# Editing a minibinder against purine nucleoside phosphorylase

The target was purine nucleoside phosphorylase from Tylenchina: MSTVFDYLGKSKSLKVGIIGGSGLHKLDFLVSTGTTIVETPYGEPSDSLTLGTIDGIEVVILARHGRDQRFGPTTMNYRANLWAMKSLGVNVILASNASGSLREEITPGSFVIPDSFIDWTQQRWKTFYDGEPGHPKGVCHAPCFPAYSESLRKILHDCSEEIGVKSHDGTIICIEGPRFASRAESMMFRQFGADVINMTACPEVYLAKELGILYAVVAPITDYDCWRVNDTKFVSVEEVRQAMIMNAKNVEKLLRKAVQKIKENKDNLLTEAEEAEEVADSAVVRCT

The starting binder had 89 residues: GILSIFGDEIKKVYEAFGSVDDLLDFFEKFKDDIGEYEEEFKELMEEFKETGDIEVLDKLLNTQFKAFNLDYLQMKKFLQELYDLGKNN

Predicted structure:
């Protein structure tokens, strides 16, 4: 077997995956039809995958950290998570990556729909093409421009507008963690052109590229990280909880509407997913 | 021991508050915000009142993380804000 597609096949129909926090499997509008444990060539995903429907539309849901928060940003098995999604036929992923703001105008309670990323991580497995026995062969030169599906990003912006949540474009920077950025680092990331900061955005986004999965992110904003010089403290526990409550409710509304819009655009999105698979497949250079 | 990856942070929060009653008072303020996890939360609040066990505090905090669909960074920031609150009592 030579490419990921020799193992997993290519798309036959549109199927939506959702990756985010641990409560997504208990959404009141989700009709769960079961869970499945998926073993992959890269090990086990963060959790079993929840199968179900949202308004009659099939979805596959994964809690990125596991239901009991067992996986931190460095130890999380991103390759197994994305491979498991693809193995169940997923070719569109909506991801939620809660983030801190690096810009004054991007306030807690708003969303960022990233249009690019900066990978500032060092200790994560970043490709399916790792040269190991029983894995895909060669090297994948997946292009990361555009970094996200523009069609999915438009859907997320339109849905955000419909539910009354301010949304922004921007660049997400993913840091290794588990520690917070220092103030100097936070200020440096602003100078890089990063607009939001997170610890889980990478390698998820470009592993999706290698699989030919259409991928987009909502980044709900919880705080301003630590770049705001001269603040002694601007966020109380109450303010943090209010942003988290508001964000949780709004992400749920957003995801429900976005799944409906994806269904309404299924033929175009399936064509785009097929094109993404051809781009990913053709990006593989074989070592013959 | 503590089941989540936040063992060290939870220990710091527990020490900073210095009393089970102060932690219970904090959680009581927000009991109505956790939706489907309300019954689990109430059971854990009673268990924490009875035992004061840090493993029960871990489970209590996890009801918040699940209800708010938090990602790693948000969970850490929530724990940091709790620590600061406990230190400033």
């Amino acid at each position: 077997m030579s490419t990921v597609f020799d193992y997993l096949g290519k798309s036959k129909s549109l199927k939506v995956g959702i990756i985010g926090g641990s409560g997504l499997h208990k959404l009141d509008f989700l009709v769960s039809t079961g869970t499945t444990i998926v073993e992959t060539p890269y090990g086990e995903p963060s959790d079993s995958l929840t199968l179900g429907t949202i308004d009659g539309i099939e979805v596959v849901i994964l809690a990125r950290h596991g239901r009991d928060q067992r996986f931190g940003p460095t130890t999380m098995n991103y390759r197994a998570n994305l491979w498991a999604m693809k193995s169940l036929g997923v070719n569109v992923i909506l991801a939620s990556n809660a983030s801190g703001s690096l810009r004054e105008e991007i306030t807690p309670g708003s969303f960022v729909i990233p249009d690019s990323f900066i990978d500032w991580t060092q200790q994560r497995w970043k490709t399916f093409y790792d040269g190991e026995p029983g894995h895909p062969k060669g090297v994948c030169h997946a292009p990361c421009f555009p970094a996200y599906s523009e069609s999915l990003r438009k859907i997320l912006h339109d849905c955000s507008e419909e539910i009354g949540v301010k949304s922004h474009d921007g660049t997400i920077i993913c840091i290794e963690g588990p520690r917070f950025a220092s103030r100097a680092e936070s200020m440096m990331f602003r100078q890089f052109g990063a607009d939001v900061i997170n610890m889980t955005a990478c390698p998820e986004v470009y592993l999706a590229k290698e699989l030919g999965i259409l991928y987009a992110v909502v980044a709900p904003i919880t705080d301003y990280d630590c770049w705001r010089v001269n603040d002694t403290k601007f966020v109380s526990v109450e303010e943090v909880r209010q942003a988290m409550i508001m964000n949780a409710k709004n992400v749920e509304k957003l995801l429900r509407k976005a799944v409906q819009k994806i269904k309404e655009n299924k033929d175009n999105l399936l064509t785009e997913a097929e094109e993404a698979e051809e781009v990913a497949d053709s990006a593989v250079v074989r070592c013959t | 021991g503590i089941l989540s990856i936040f063992g060290d942070e939870i220990k710091k929060v527990y020490e900073a508050f210095g009393s089970v009653d102060d932690l219970l008072d904090f959680f009581e303020k927000f009991k109505d915000d956790i939706g489907e996890y309300e019954e689990e939360f109430k059971e854990l609040m009673e268990e924490f009142k009875e035992t004061g066990d840090i493993e029960v505090l871990d489970k209590l905090l996890n009801t918040q993380f699940k209800a708010f669909n938090l990602d790693y960074l948000q969970m850490k920031k929530f724990l940091q804000e709790l620590y600061d609150l406990g230190k400033n009592n």

The site combined target loops around Ser22, His65, Phe180 and Asp223 with a helix bearing Val237 and Met244. The binder met it mainly through helices 4 and 5 and their connecting loop. Every structure here was predicted, and every binding outcome was computed from those models rather than measured.

## Design 1

The binder bearing lysine 66 to phenylalanine was predicted to engage the target far less tightly than the starting design. In helix 4, lysine had only grazed target Ser22, Gly23, Arg67 and Gln69. The ring merely brushed target Ser22 and Met244, while binder Met75 lost its packing, suggesting poorly accommodated bulk.

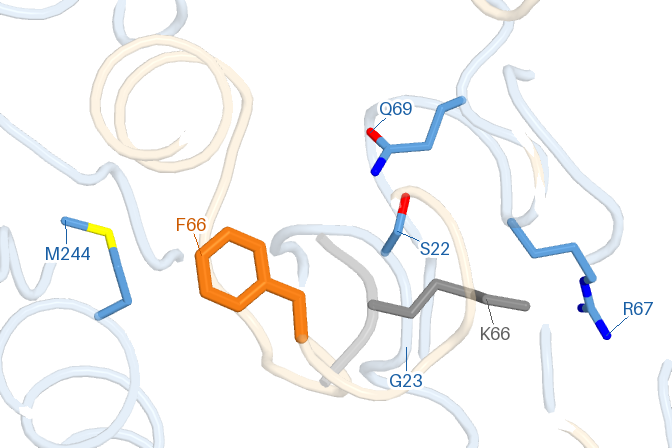
Lysine 66 to phenylalanine near target Ser22 and Met244, with the old side chain gray, the new one orange and target residues blue. Here and below, any dashes link polar atoms that lie close in one sampled model; only those that persist from model to model count as bonds in the text.

## Design 2

Once isoleucine 5 to tryptophan, phenylalanine 26 to glutamine and tyrosine 72 to threonine were combined, the modelled binder bound much more loosely. Trp5 lost a backbone hydrogen bond to target Gln69. Gln26 traded packing on target Val237 for hydrogen bonds to Arg241. The smaller Thr72 no longer reached target Pro178 or Met199. Any of these could have contributed.

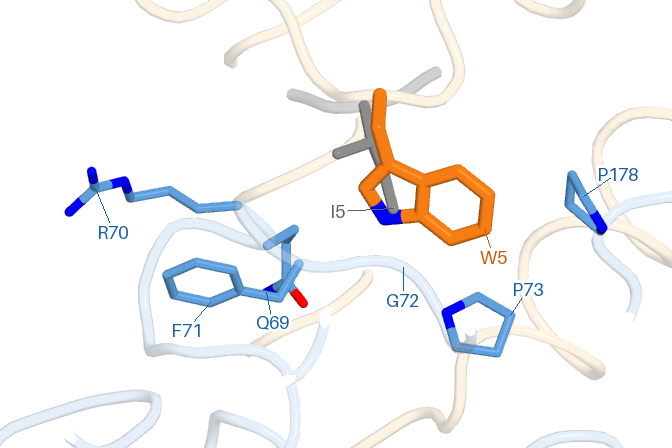
Isoleucine 5 to tryptophan near target Gln69, Phe71 and Pro73.

## Design 3

With lysine 66 to serine, predicted binding got better. Where lysine had made only glancing contact, serine packed against target Ser22, hydrogen-bonded to it and formed a backbone hydrogen bond with Gly23. A small polar side chain apparently let helix 4 settle against this loop. This design became the running best.

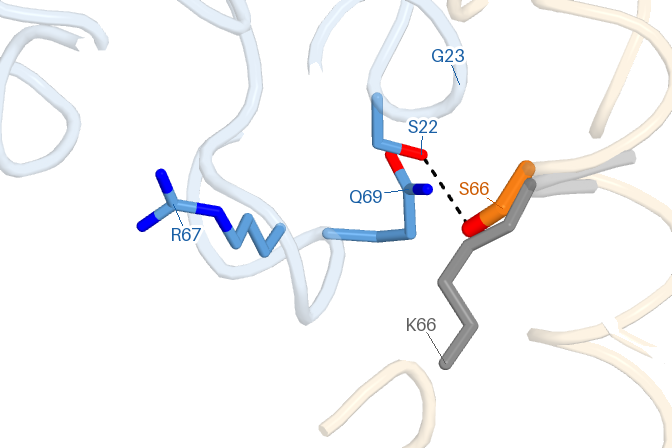
Lysine 66 to serine beside target Ser22 and Gly23.

## Design 4

Introducing serine 66 to leucine greatly decreased predicted affinity. Leucine still touched target Ser22, but both hydrogen bonds disappeared, and binder Asp71 lost its packing on target Ala98 and Thr200. As with phenylalanine, hydrophobic bulk seemed a poor substitute for a small hydroxyl group.

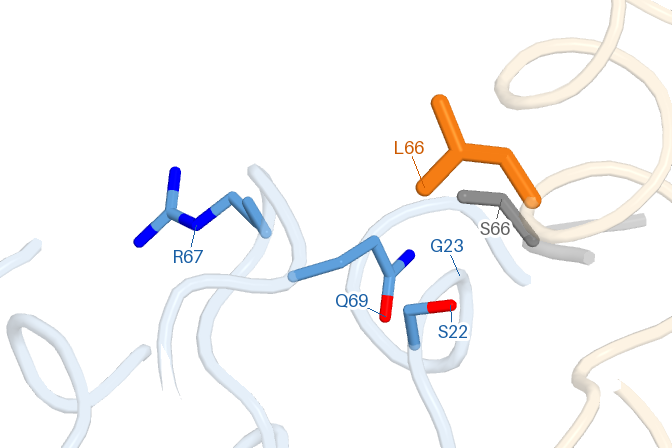
Serine 66 to leucine beside target Ser22 and Gly23.

## Design 5

The binder bearing isoleucine 2 to valine, tyrosine 72 to tryptophan and glutamine 74 to glutamate was predicted to engage the target far less tightly than the running best. Position 2 made no stable contact either way, and Trp72 kept the tyrosine's partners. Glu74 lost a hydrogen bond to target Thr222 and added negative charge near Asp223. That may have hurt, but the contacts did not fully explain so large a drop.

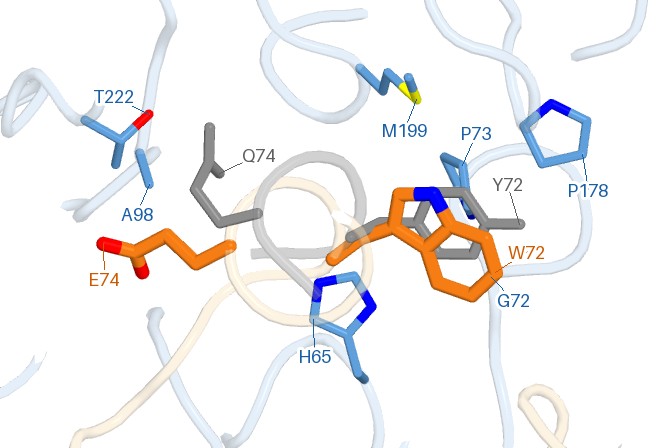
Tyrosine 72 to tryptophan and glutamine 74 to glutamate near target His65, Met199 and Thr222.

## Design 6

Once asparagine 69 to glycine and lysine 76 to methionine were made, the modelled binder bound about as before. Gly69 gave up hydrogen bonds to the backbone of target Gly23 and Leu24. Met76 kept target Phe180 but lost Pro178, while binder Phe6 gained contact with target Gln69. The lost contacts seemed dispensable or compensated, and the running best stood.

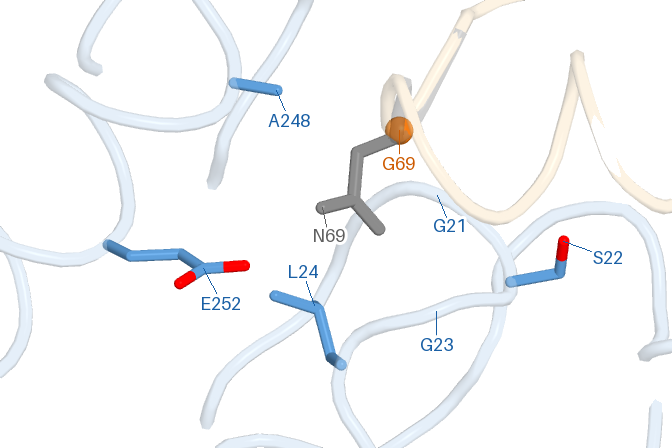
Asparagine 69 to glycine near target Gly21, Gly23 and Leu24.

## Design 7

With isoleucine 2 to valine, aspartate 71 to lysine and tyrosine 72 to lysine, predicted binding got far worse. No reliable bound arrangement emerged, so new contacts could not be assigned. Asp71 had formed a salt bridge with target Arg64, and Tyr72 had packed among His65, Pro73 and Met199. Reversing the charge and removing the ring plausibly disrupted both anchors.

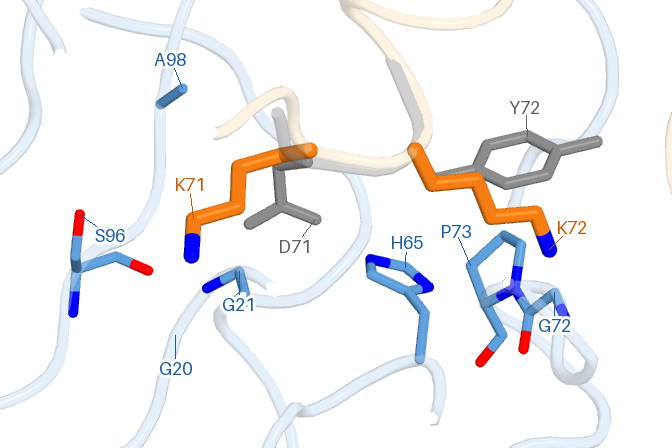
Aspartate 71 and tyrosine 72 to lysine, laid onto the earlier design's pose near target His65, Pro73 and Ser96.

## Design 8

Introducing aspartate 71 to alanine and leucine 73 to valine sharply decreased predicted affinity. Ala71 lost the salt bridge to target Arg64 and hydrogen bonds to His65 and Thr200. Val73 kept target Phe180 and Met199 but fell short of Ile197. Both edits shortened central side chains, and their effects could not be separated.

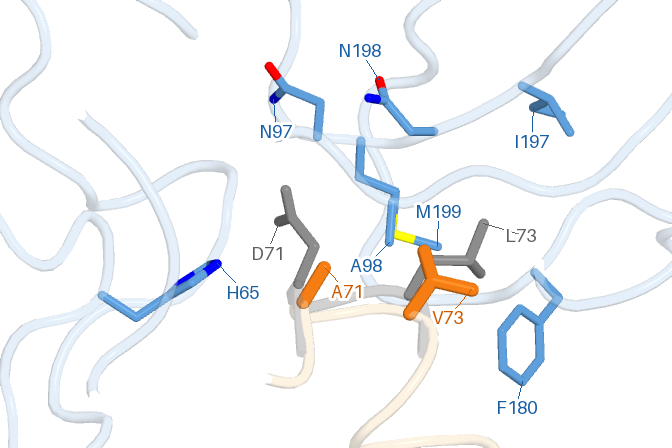
Aspartate 71 to alanine and leucine 73 to valine near target His65, Phe180 and Ile197.

## Design 9

The binder bearing phenylalanine 26 to isoleucine and tyrosine 37 to aspartate was predicted to engage the target less tightly than the running best. In helix 2, Ile26 lost the ring's contact with target Arg241. Asp37, in a loop, replaced packing on target Lys26 with a salt bridge. That pairing apparently did not offset the losses, which included binder Asn62's hydrogen bonds to target Arg67 and Gln69.

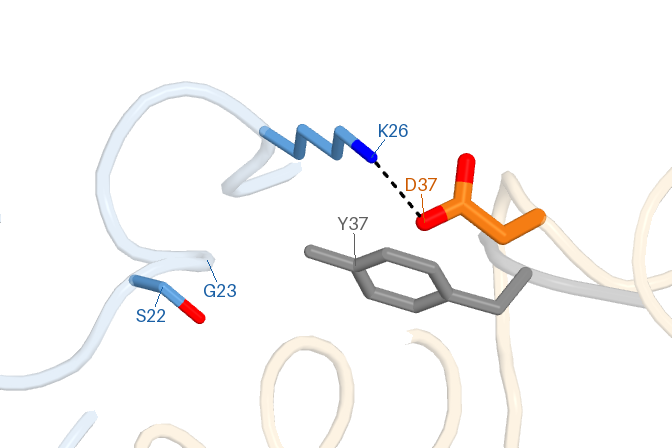
Tyrosine 37 to aspartate beside target Lys26.

## Design 10

Once aspartate 33 to methionine, asparagine 62 to serine and asparagine 69 to aspartate were combined, the modelled binder bound more loosely. Met33 shifted from target Ile245 to Gln242, and Asp69 hydrogen-bonded to the backbone of target Gly21 instead of Gly23 and Leu24. Ser62, perhaps too short, lost the hydrogen bonds to target Arg67 and Gln69. No single cause was isolated.

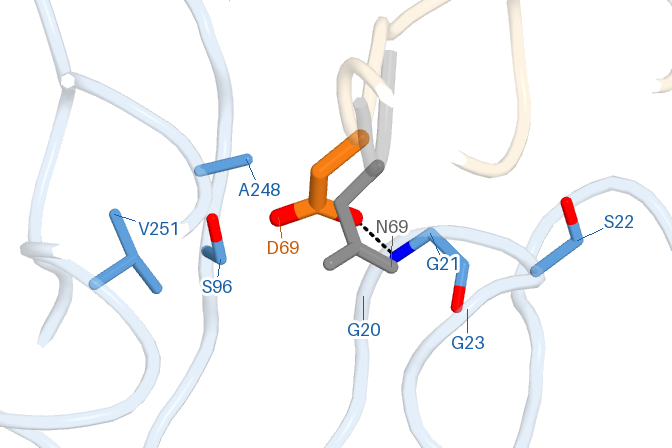
Asparagine 69 to aspartate near target Gly21, Gly23 and Ala248.

## Design 11

With glutamine 64 to leucine, asparagine 69 to serine and leucine 73 to tryptophan, predicted binding got better. Position 64 made no lasting contact, and Ser69 hydrogen-bonded to the backbone of target Ser22. Trp73 kept leucine's partners, added target Ala98, Ser99, Gly100 and Asn198, and hydrogen-bonded to Asp223. An indole offers both a broad surface and a hydrogen-bond donor, making it a plausible contributor, though it was never tested alone. All three edits entered the running best.

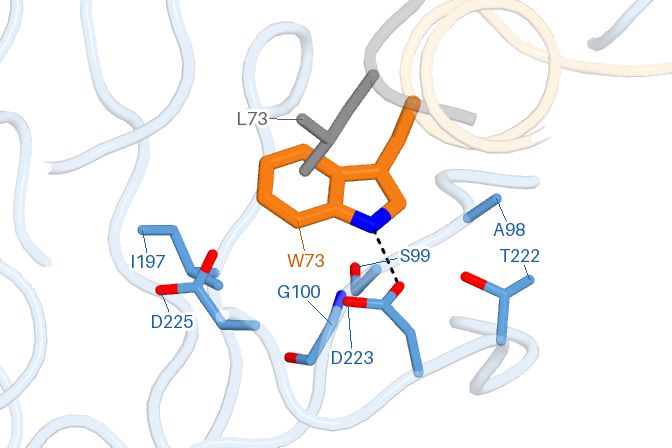
Leucine 73 to tryptophan among target Ser99, Gly100, Ile197 and Asp223.

## Design 12

Introducing lysine 77 to glutamate and leucine 85 to phenylalanine decreased predicted affinity. Both sat in helix 5. Lys77 had packed on target Phe180 and formed a salt bridge with Asp223, whereas Glu77 set one negative charge beside another. Phe85 kept leucine's contacts with target Ser236 and Val237, so repulsion seemed the likelier cause.

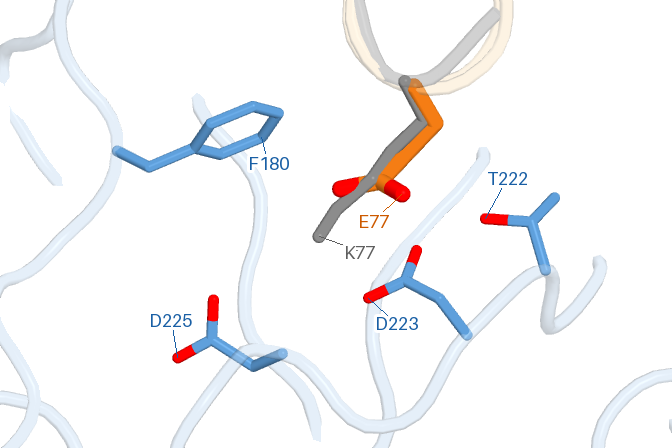
Lysine 77 to glutamate near target Phe180, Asp223 and Asp225.

## Design 13

The binder bearing lysine 29 to histidine was predicted to engage the target about as tightly as the running best. Both side chains packed on target Val237 from helix 2. His29 added a backbone hydrogen bond to target Arg241 without evident benefit, and the edit was not kept.

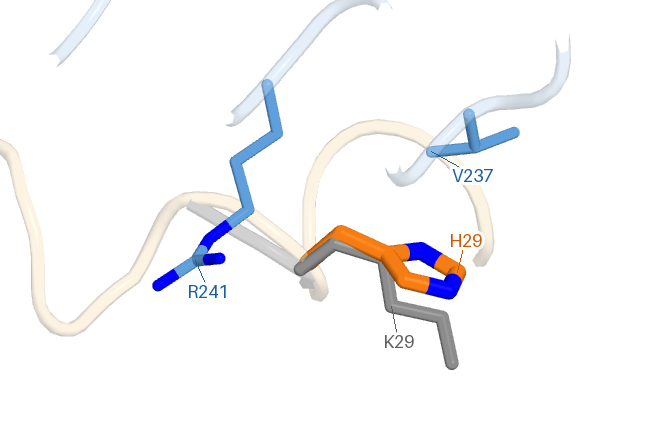
Lysine 29 to histidine near target Val237 and Arg241.

## Design 14

Once serine 69 to asparagine and glutamate 81 to phenylalanine were made, the modelled binder bound more tightly. The restored Asn69 hydrogen-bonded to the backbone of target Gly23 instead of Ser22. Glu81 had lain against target Val235 and Val240, and Phe81 now covered Ser236, Val237 and Val240. A ring probably suited this valine-rich surface better than a charge, although the two edits shared the result. Both were kept.

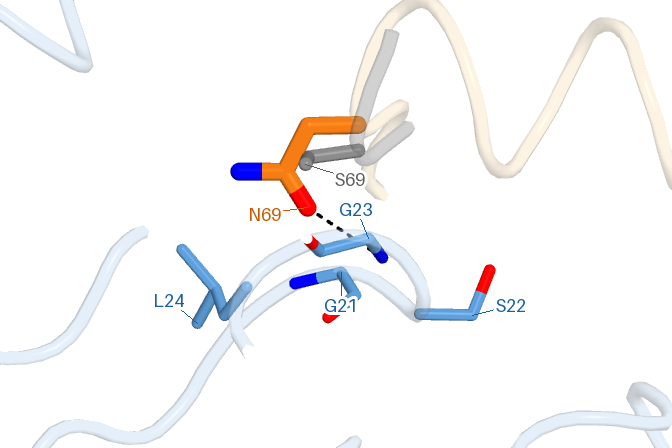
Serine 69 to asparagine beside target Ser22, Gly23 and Leu24.

## What the predictions favored

Design 14 was the overall best, with a confidently modelled interface and far stronger predicted binding than the start. Its new residues were Leu64, Ser66, Trp73 and Phe81.

Its sequence was: GILSIFGDEIKKVYEAFGSVDDLLDFFEKFKDDIGEYEEEFKELMEEFKETGDIEVLDKLLNTLFSAFNLDYWQMKKFLQFLYDLGKNN

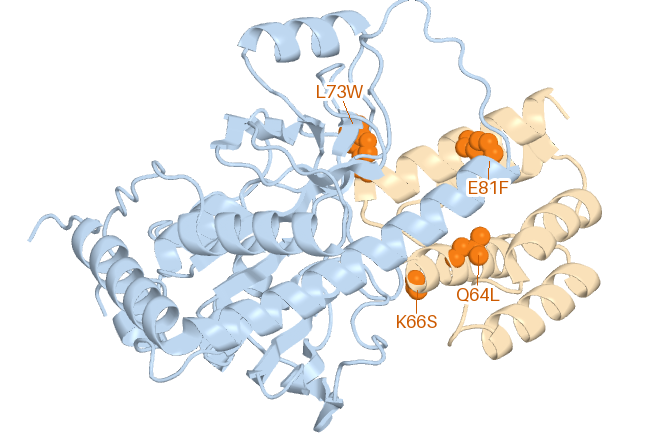
The whole final complex, with the target pale blue, the binder pale orange and side chains differing from the start as orange spheres.

The predictions favored a small polar residue at binder position 66, against target Ser22, and this was the only gain traced to a single edit. Combined edits pointed to tryptophan at 73, between target Phe180, Ile197 and Asp223, and to phenylalanine at 81, on the target's valines.

Around these, the favored binder kept Asp71 for polar contacts (finally with target Ser96 and Ala98), Tyr72 against target His65, Gln74 beside Thr222 and a positive Lys77 opposite Asp223. Binder Ile5 and Asn62 held the target loop at Gln69, while binder Phe26, Phe68 and Phe78 covered the target helix. Positions 29, 69 and 76 tolerated some variation.

The models argued against hydrophobic bulk at binder position 66 and, less directly, against negative charge at 74 or 77, shortening 73, or replacing Asp71 or Tyr72.